# A minibinder against integration host factor subunit beta

The target is the beta subunit of integration host factor, a bacterial DNA-bending protein.

Target sequence: MTKADIVELIAEKTGFTAKDVKVVVEEFLDEIKDCLREDSHLEIRGFGTFKVKNHKARKARNPKTNEEVFVPSKKKAFFKVSRELNNALN

The site combines a helical surface, where hydrophobic side chains sit beside acidic ones, with neighboring strands and loops. The binder is a 94-residue helical protein.

Starting sequence: DEEEEDQAVRFLTRVARRAFRRLRRESEDGSSDDAIAERVARILGAIWYLLYVLLFDDSDADEERVERIMRRAMRPFGPDAVRAVDELFRSLRQ

All structures and binding effects here are computed predictions, not measurements. Each variant adds binder substitutions to the incumbent, the best design so far, and is compared with it.

## The two interface helices and their surroundings

What happens with L23W in helix 1 and I47F in helix 2?

Result: Predicted binding is essentially unchanged. W23 keeps target D20 and V23 and adds V24, while the ring at binder position 47 trades target V24 for I6. Larger hydrophobic groups appear to fit, but the starting design remains the incumbent.

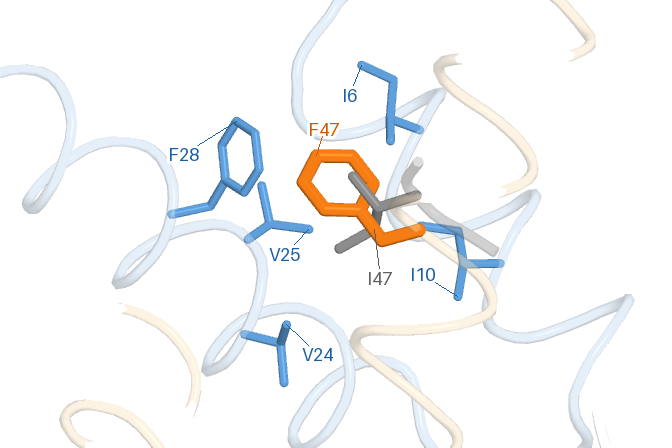
I47F beside target I6, I10, V24, V25 and F28, with the old side chain gray, the new one orange and the target blue. Only one of the repeated predictions is pictured each time, with dashes for its possible hydrogen bonds; the text counts only contacts that most of the models share.

How does the design respond to L51A in helix 2 and F56M in the following loop?

Result: The prediction holds level. Alanine still reaches target F47, while methionine keeps target G46 and E84 but loses L85 and A88. Bulk at these positions seems dispensable.

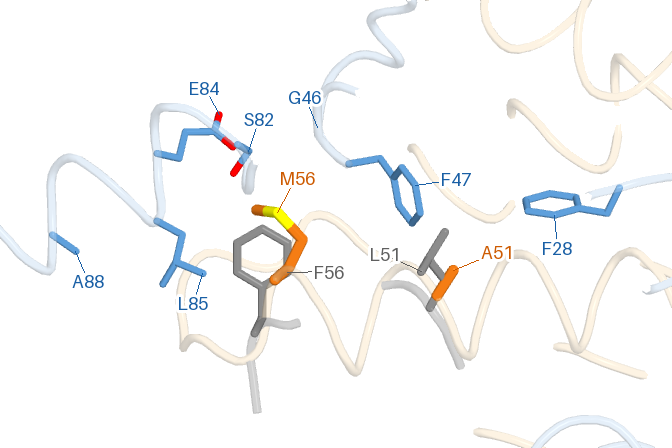
F56M and L51A with target F28, G46, F47, E84, L85 and A88.

What follows from E4I and A19E, both in helix 1?

Result: The predicted loss is large, and no reliable bound arrangement emerges. Binder E4 had formed a salt bridge with target R45, and A19 had nestled against target V24 and E27. A glutamate there could crowd the valine and repel the acid, although neither substitution is tested alone.

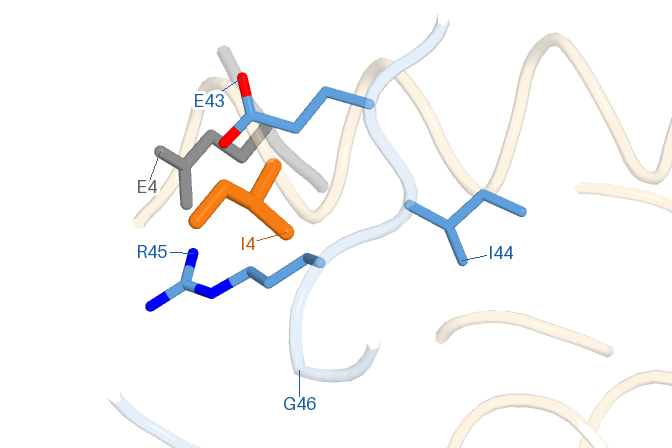
E4I laid onto the earlier pose, near target E43, I44, R45 and G46.

What comes of D1N at the terminus, with R18E and L23F in helix 1?

Result: No real gain or loss is predicted. Position 1 still only grazes target R45, and F23 adds target V24. Reversing the charge at 18 removes salt bridges to target E27, D30, E31 and D34. The contacts do not explain why this is tolerated.

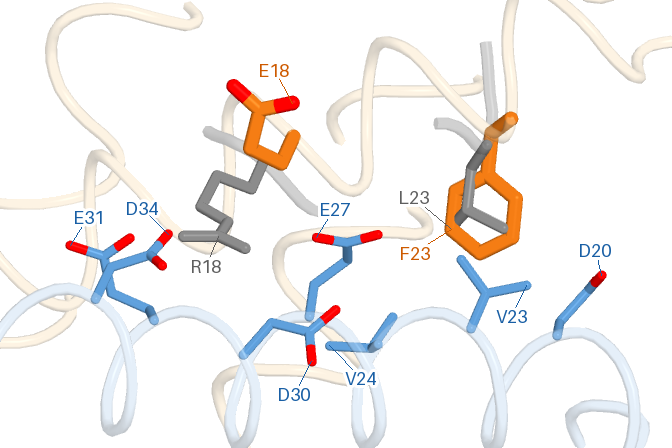
R18E and L23F with target D20, V23, V24, E27, D30, E31 and D34.

What is the effect of E26Q in helix 1 and F56R in the loop after helix 2?

Result: The pair is predicted to stabilize the complex and becomes the incumbent. Binder position 26 still only brushes target K19 and V23, while R56 gives up the packing against target G46, E84, L85 and A88. Both substitutions make the binder more positive, which may suit this acidic site, but no new contact explains the gain.

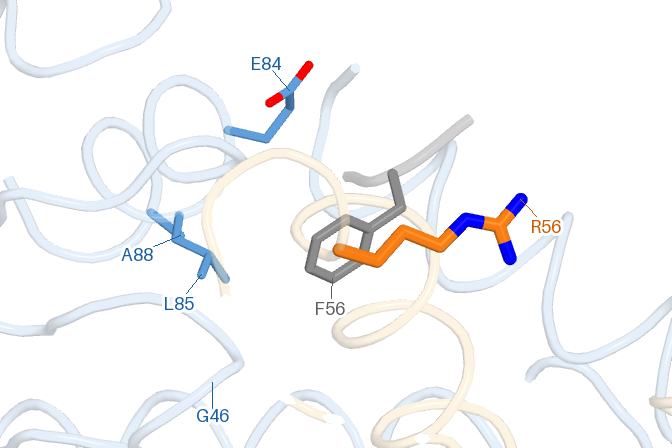
F56R with target G46, E84, L85 and A88.

## Helix 1 and the strand-side contacts

How do E4A in helix 1 and I69T in helix 3 fare?

Result: Predicted stability stays much the same. Alanine gives up the salt bridge to target R45 but also ends a like-charge approach to target E43, effects that may cancel. Position 69 makes no lasting contact in either form.

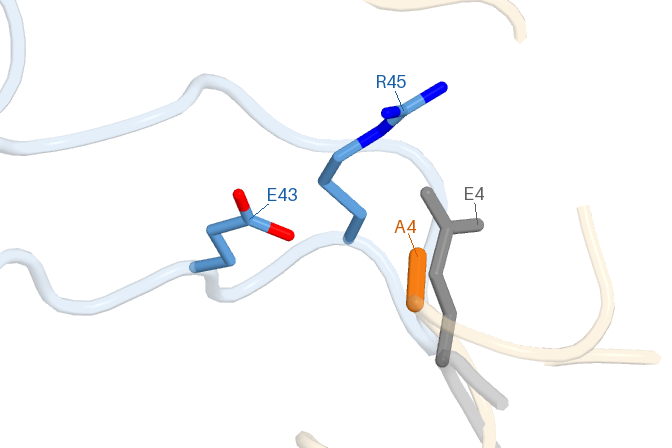
E4A beside target E43 and R45.

What if E4A accompanies the loop substitution L54S?

Result: The variant is predicted to match the incumbent. A4 only skims target E43, and neither leucine nor serine at 54 engages the target steadily. The salt bridge from binder E4 again looks optional.

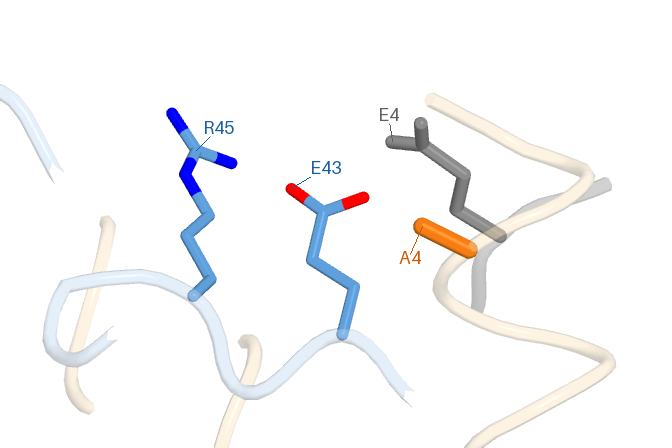
E4A with target E43 and R45.

What do R18Q, L51A and R65Q do across helices 1, 2 and 3?

Result: Their combined predicted effect is neutral. Q18 rests against target E27 without arginine's salt bridges, A51 touches target F47, and Q65 meets target R45. Exposed salt bridges often contribute little because water competes for the charges, which may apply here.

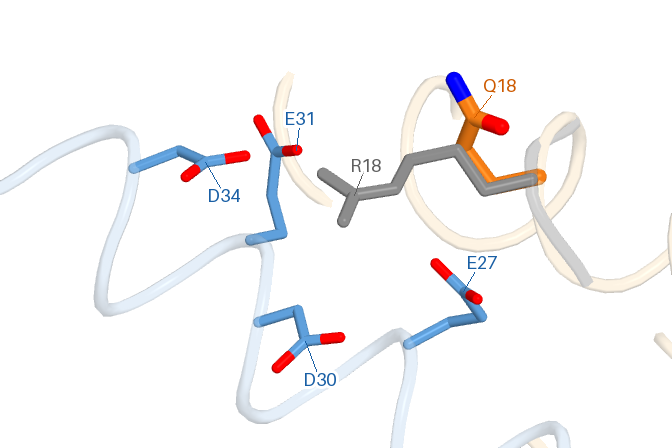
R18Q facing target E27, D30, E31 and D34.

Where do F11H in helix 1 and L51I in helix 2 lead?

Result: Predicted affinity is about the same, although the binder shifts position. F11 had lain against target F28, E31, I32, L42 and I44. Histidine instead hydrogen-bonds to target E31 and touches C35, G46 and F47, while binder I51 settles against target F28 and F50. The new contacts may offset those lost.

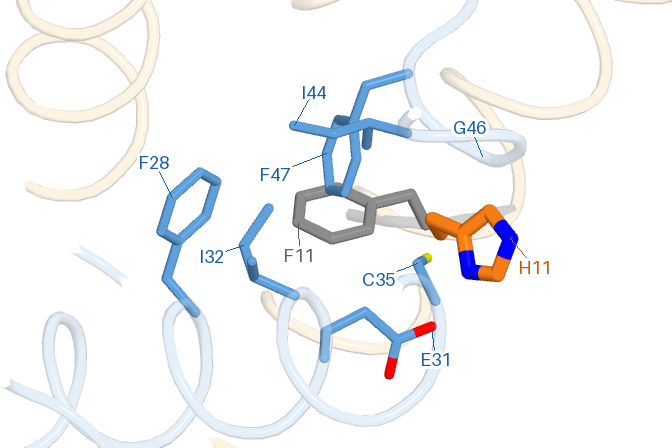
F11H among target F28, E31, I32, C35, I44, G46 and F47.

What about R18D in helix 1, with L51F and Y52W in helix 2?

Result: The incumbent stands, with no appreciable predicted difference. D18 replaces salt bridges with like-charge approaches to target E27 and E31. Binder F51 lies against target F28 and F47, and W52 preserves the contact with target F47. Added aromatic packing could mask a charge penalty, but position 18 has now tolerated glutamate, glutamine and aspartate.

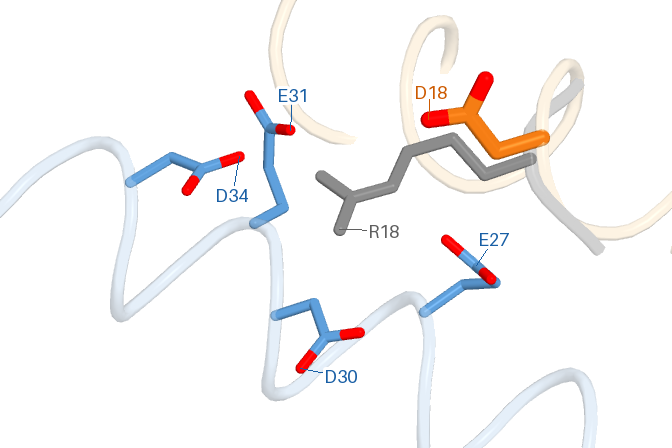
R18D near target E27, D30, E31 and D34.

## The hydrophobic center and its rim

What changes with S59P in a loop and D62S and V66A in helix 3?

Result: Little changes in predicted binding. The variant loses a glancing contact from S59 to target G46 and the packing of V66 on target F47, while position 62 stays uninvolved. This edge seems to contribute little.

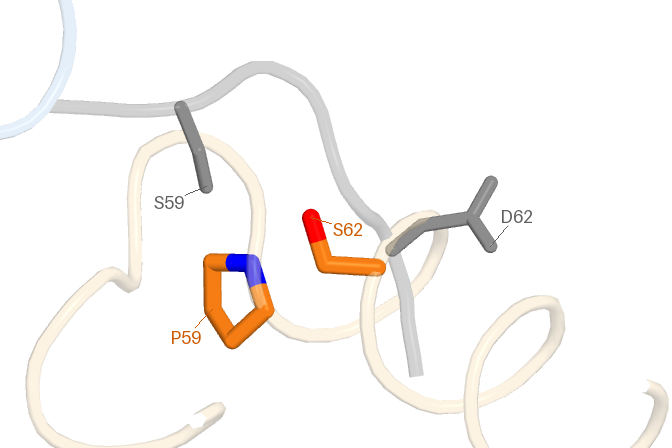
S59P and D62S, with the old binder laid onto the new pose and no target residue close enough to draw.

How does helix 1 take F11L and L12F?

Result: This variant is predicted to bind more weakly. L11 retains only target E31, losing F28, I32, L42 and I44, although F12 now packs against target F28. Given the tolerated histidine, position 11 may favor a flat ring, but the substitution at 12 could also be responsible.

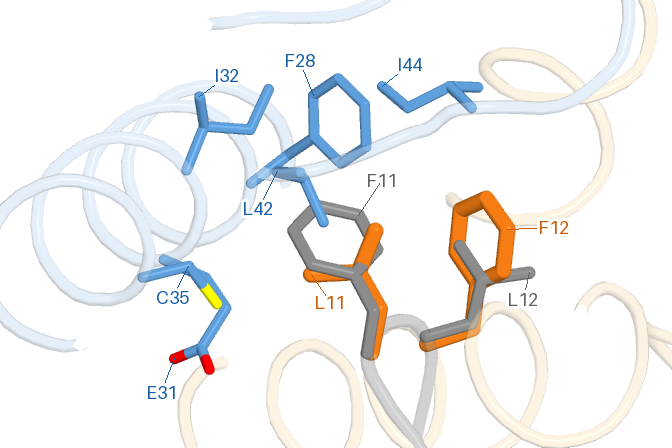
F11L and L12F with target F28, E31, I32, C35, L42 and I44.

What happens with L44R in helix 2 and R65Y in helix 3?

Result: They are predicted to destabilize the complex severely. L44 had packed against target V24 and F28, whereas arginine scarcely reaches V24. Y65 rests on target R45. A charge at the hydrophobic center is the likelier cause, though the pair is not separated.

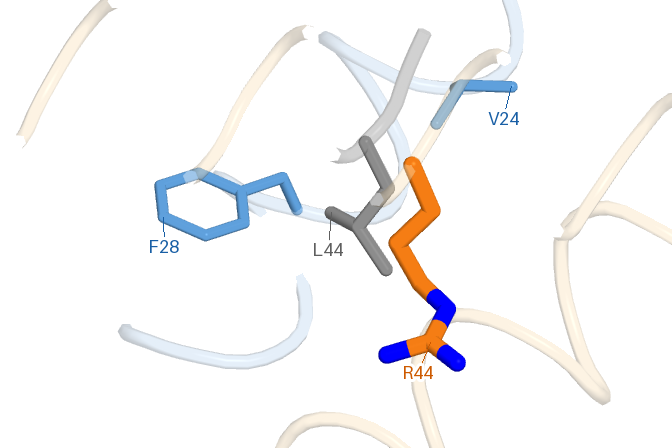
L44R beside target V24 and F28.

What follows from L50R in helix 2 and L55G in the adjoining loop?

Result: A predicted gain makes this the incumbent. R50 leaves target L9 and I10 and approaches the like-charged K13, while G55 gives up target F47 and F79. Neither change looks helpful locally. However, binder Q7 gains a hydrogen bond to the backbone of target H41 and packs on target L42, so a more flexible loop may let the binder seat better.

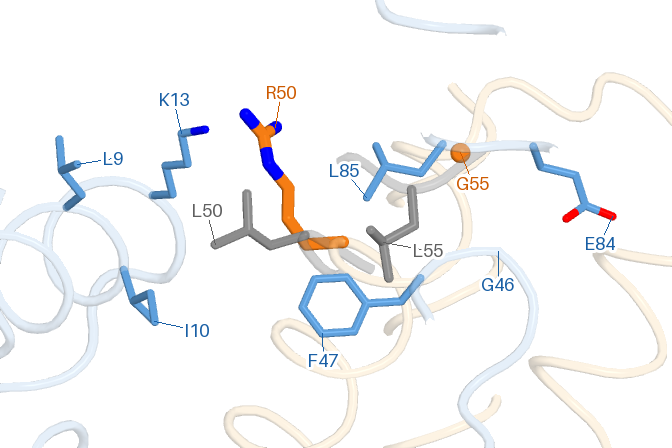
L55G and L50R with target L9, I10, K13, G46, F47, E84 and L85.

How do R42G, V66A and S91R, in helices 2, 3 and 4, compare?

Result: The variant is predicted to bind more tightly and takes over as incumbent. G42 loses most of arginine's contact with target F16, and positions 66 and 91 have no persistent target contact. Binder L54 now packs against target E84, but the source of the gain is unclear.

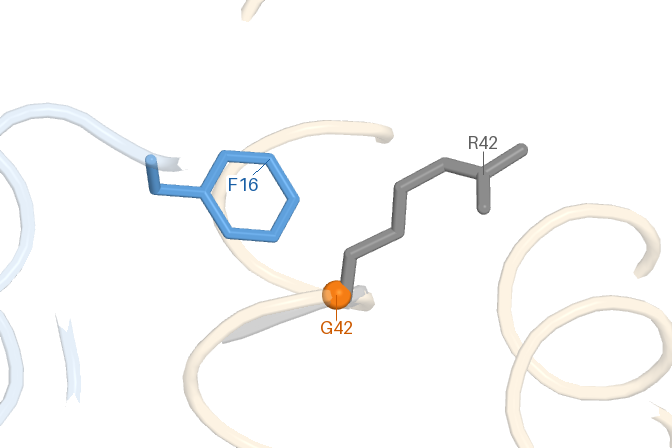
R42G beside target F16.

What is the effect of E4A in helix 1, S27D in a loop and R90A in helix 4?

Result: The prediction scarcely moves. Position 4 is already marginal near target E43 and R45, and positions 27 and 90 have no regular target partners. The added negative charge is tolerated, so net charge alone is a poor guide.

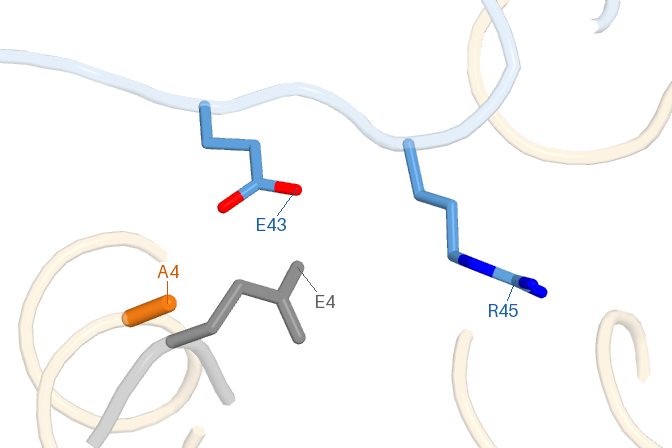
E4A near target E43 and R45.

What comes of E4A in helix 1, W48M in helix 2 and L54E in the following loop?

Result: There is a predicted loss. M48 lacks tryptophan's contact with target I44, and E54 exchanges packing on target E84 and L85 for a salt bridge to target K13. Since E4A was tolerated in other variants, lost packing at 48 or 54 is the likelier explanation. Position 54 accepted serine earlier, but it had no steady contact then.

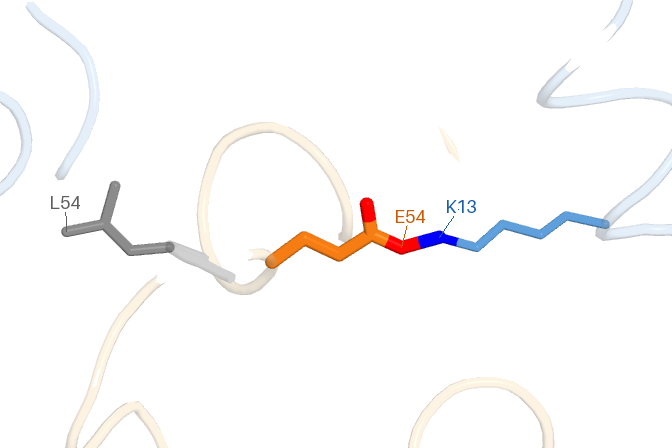
L54E and target K13, with the old binder laid onto the new pose.

## What the target wants

The best design carries E26Q, R42G, L50R, L55G, F56R, V66A and S91R. It has a confidently modeled interface and is predicted to bind much more tightly than the starting design.

Final sequence: DEEEEDQAVRFLTRVARRAFRRLRRQSEDGSSDDAIAERVAGILGAIWYRLYVLGRDDSDADEERAERIMRRAMRPFGPDAVRAVDELFRRLRQ

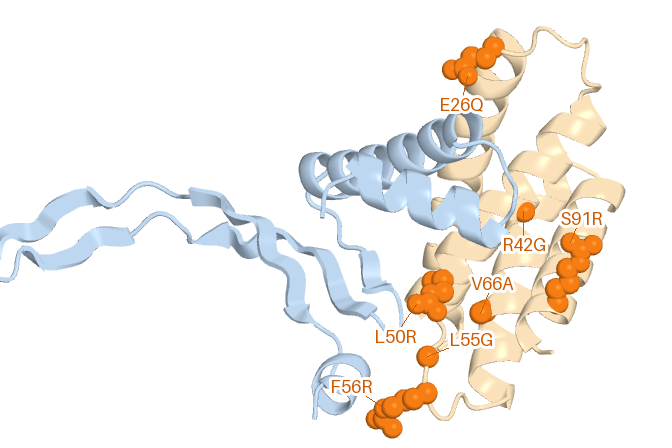
The final complex, with the target pale blue, the binder pale orange and side chains that differ from the start as orange spheres.

The predictions favor a hydrophobic center over target V24 and F28, supplied by binder F11, V15, I43, L44 and I47. They support a ring at 11, a nonpolar side chain at 44 and a small one at 19, with W48 against target I44 and L54 against target L85. These preferences are inferences from combined substitutions.

Around that center, binder R14, R18, R22 and R39 pair with target acids, although R18 appears replaceable, and Q7 hydrogen-bonds to the backbone of target H41. Positions 4, 23 and 51 allow some variety, and 50, 55 and 56 need not be hydrophobic. The predictions argue against placing charges at 19 or 44, or giving up established packing for a salt bridge at the rim.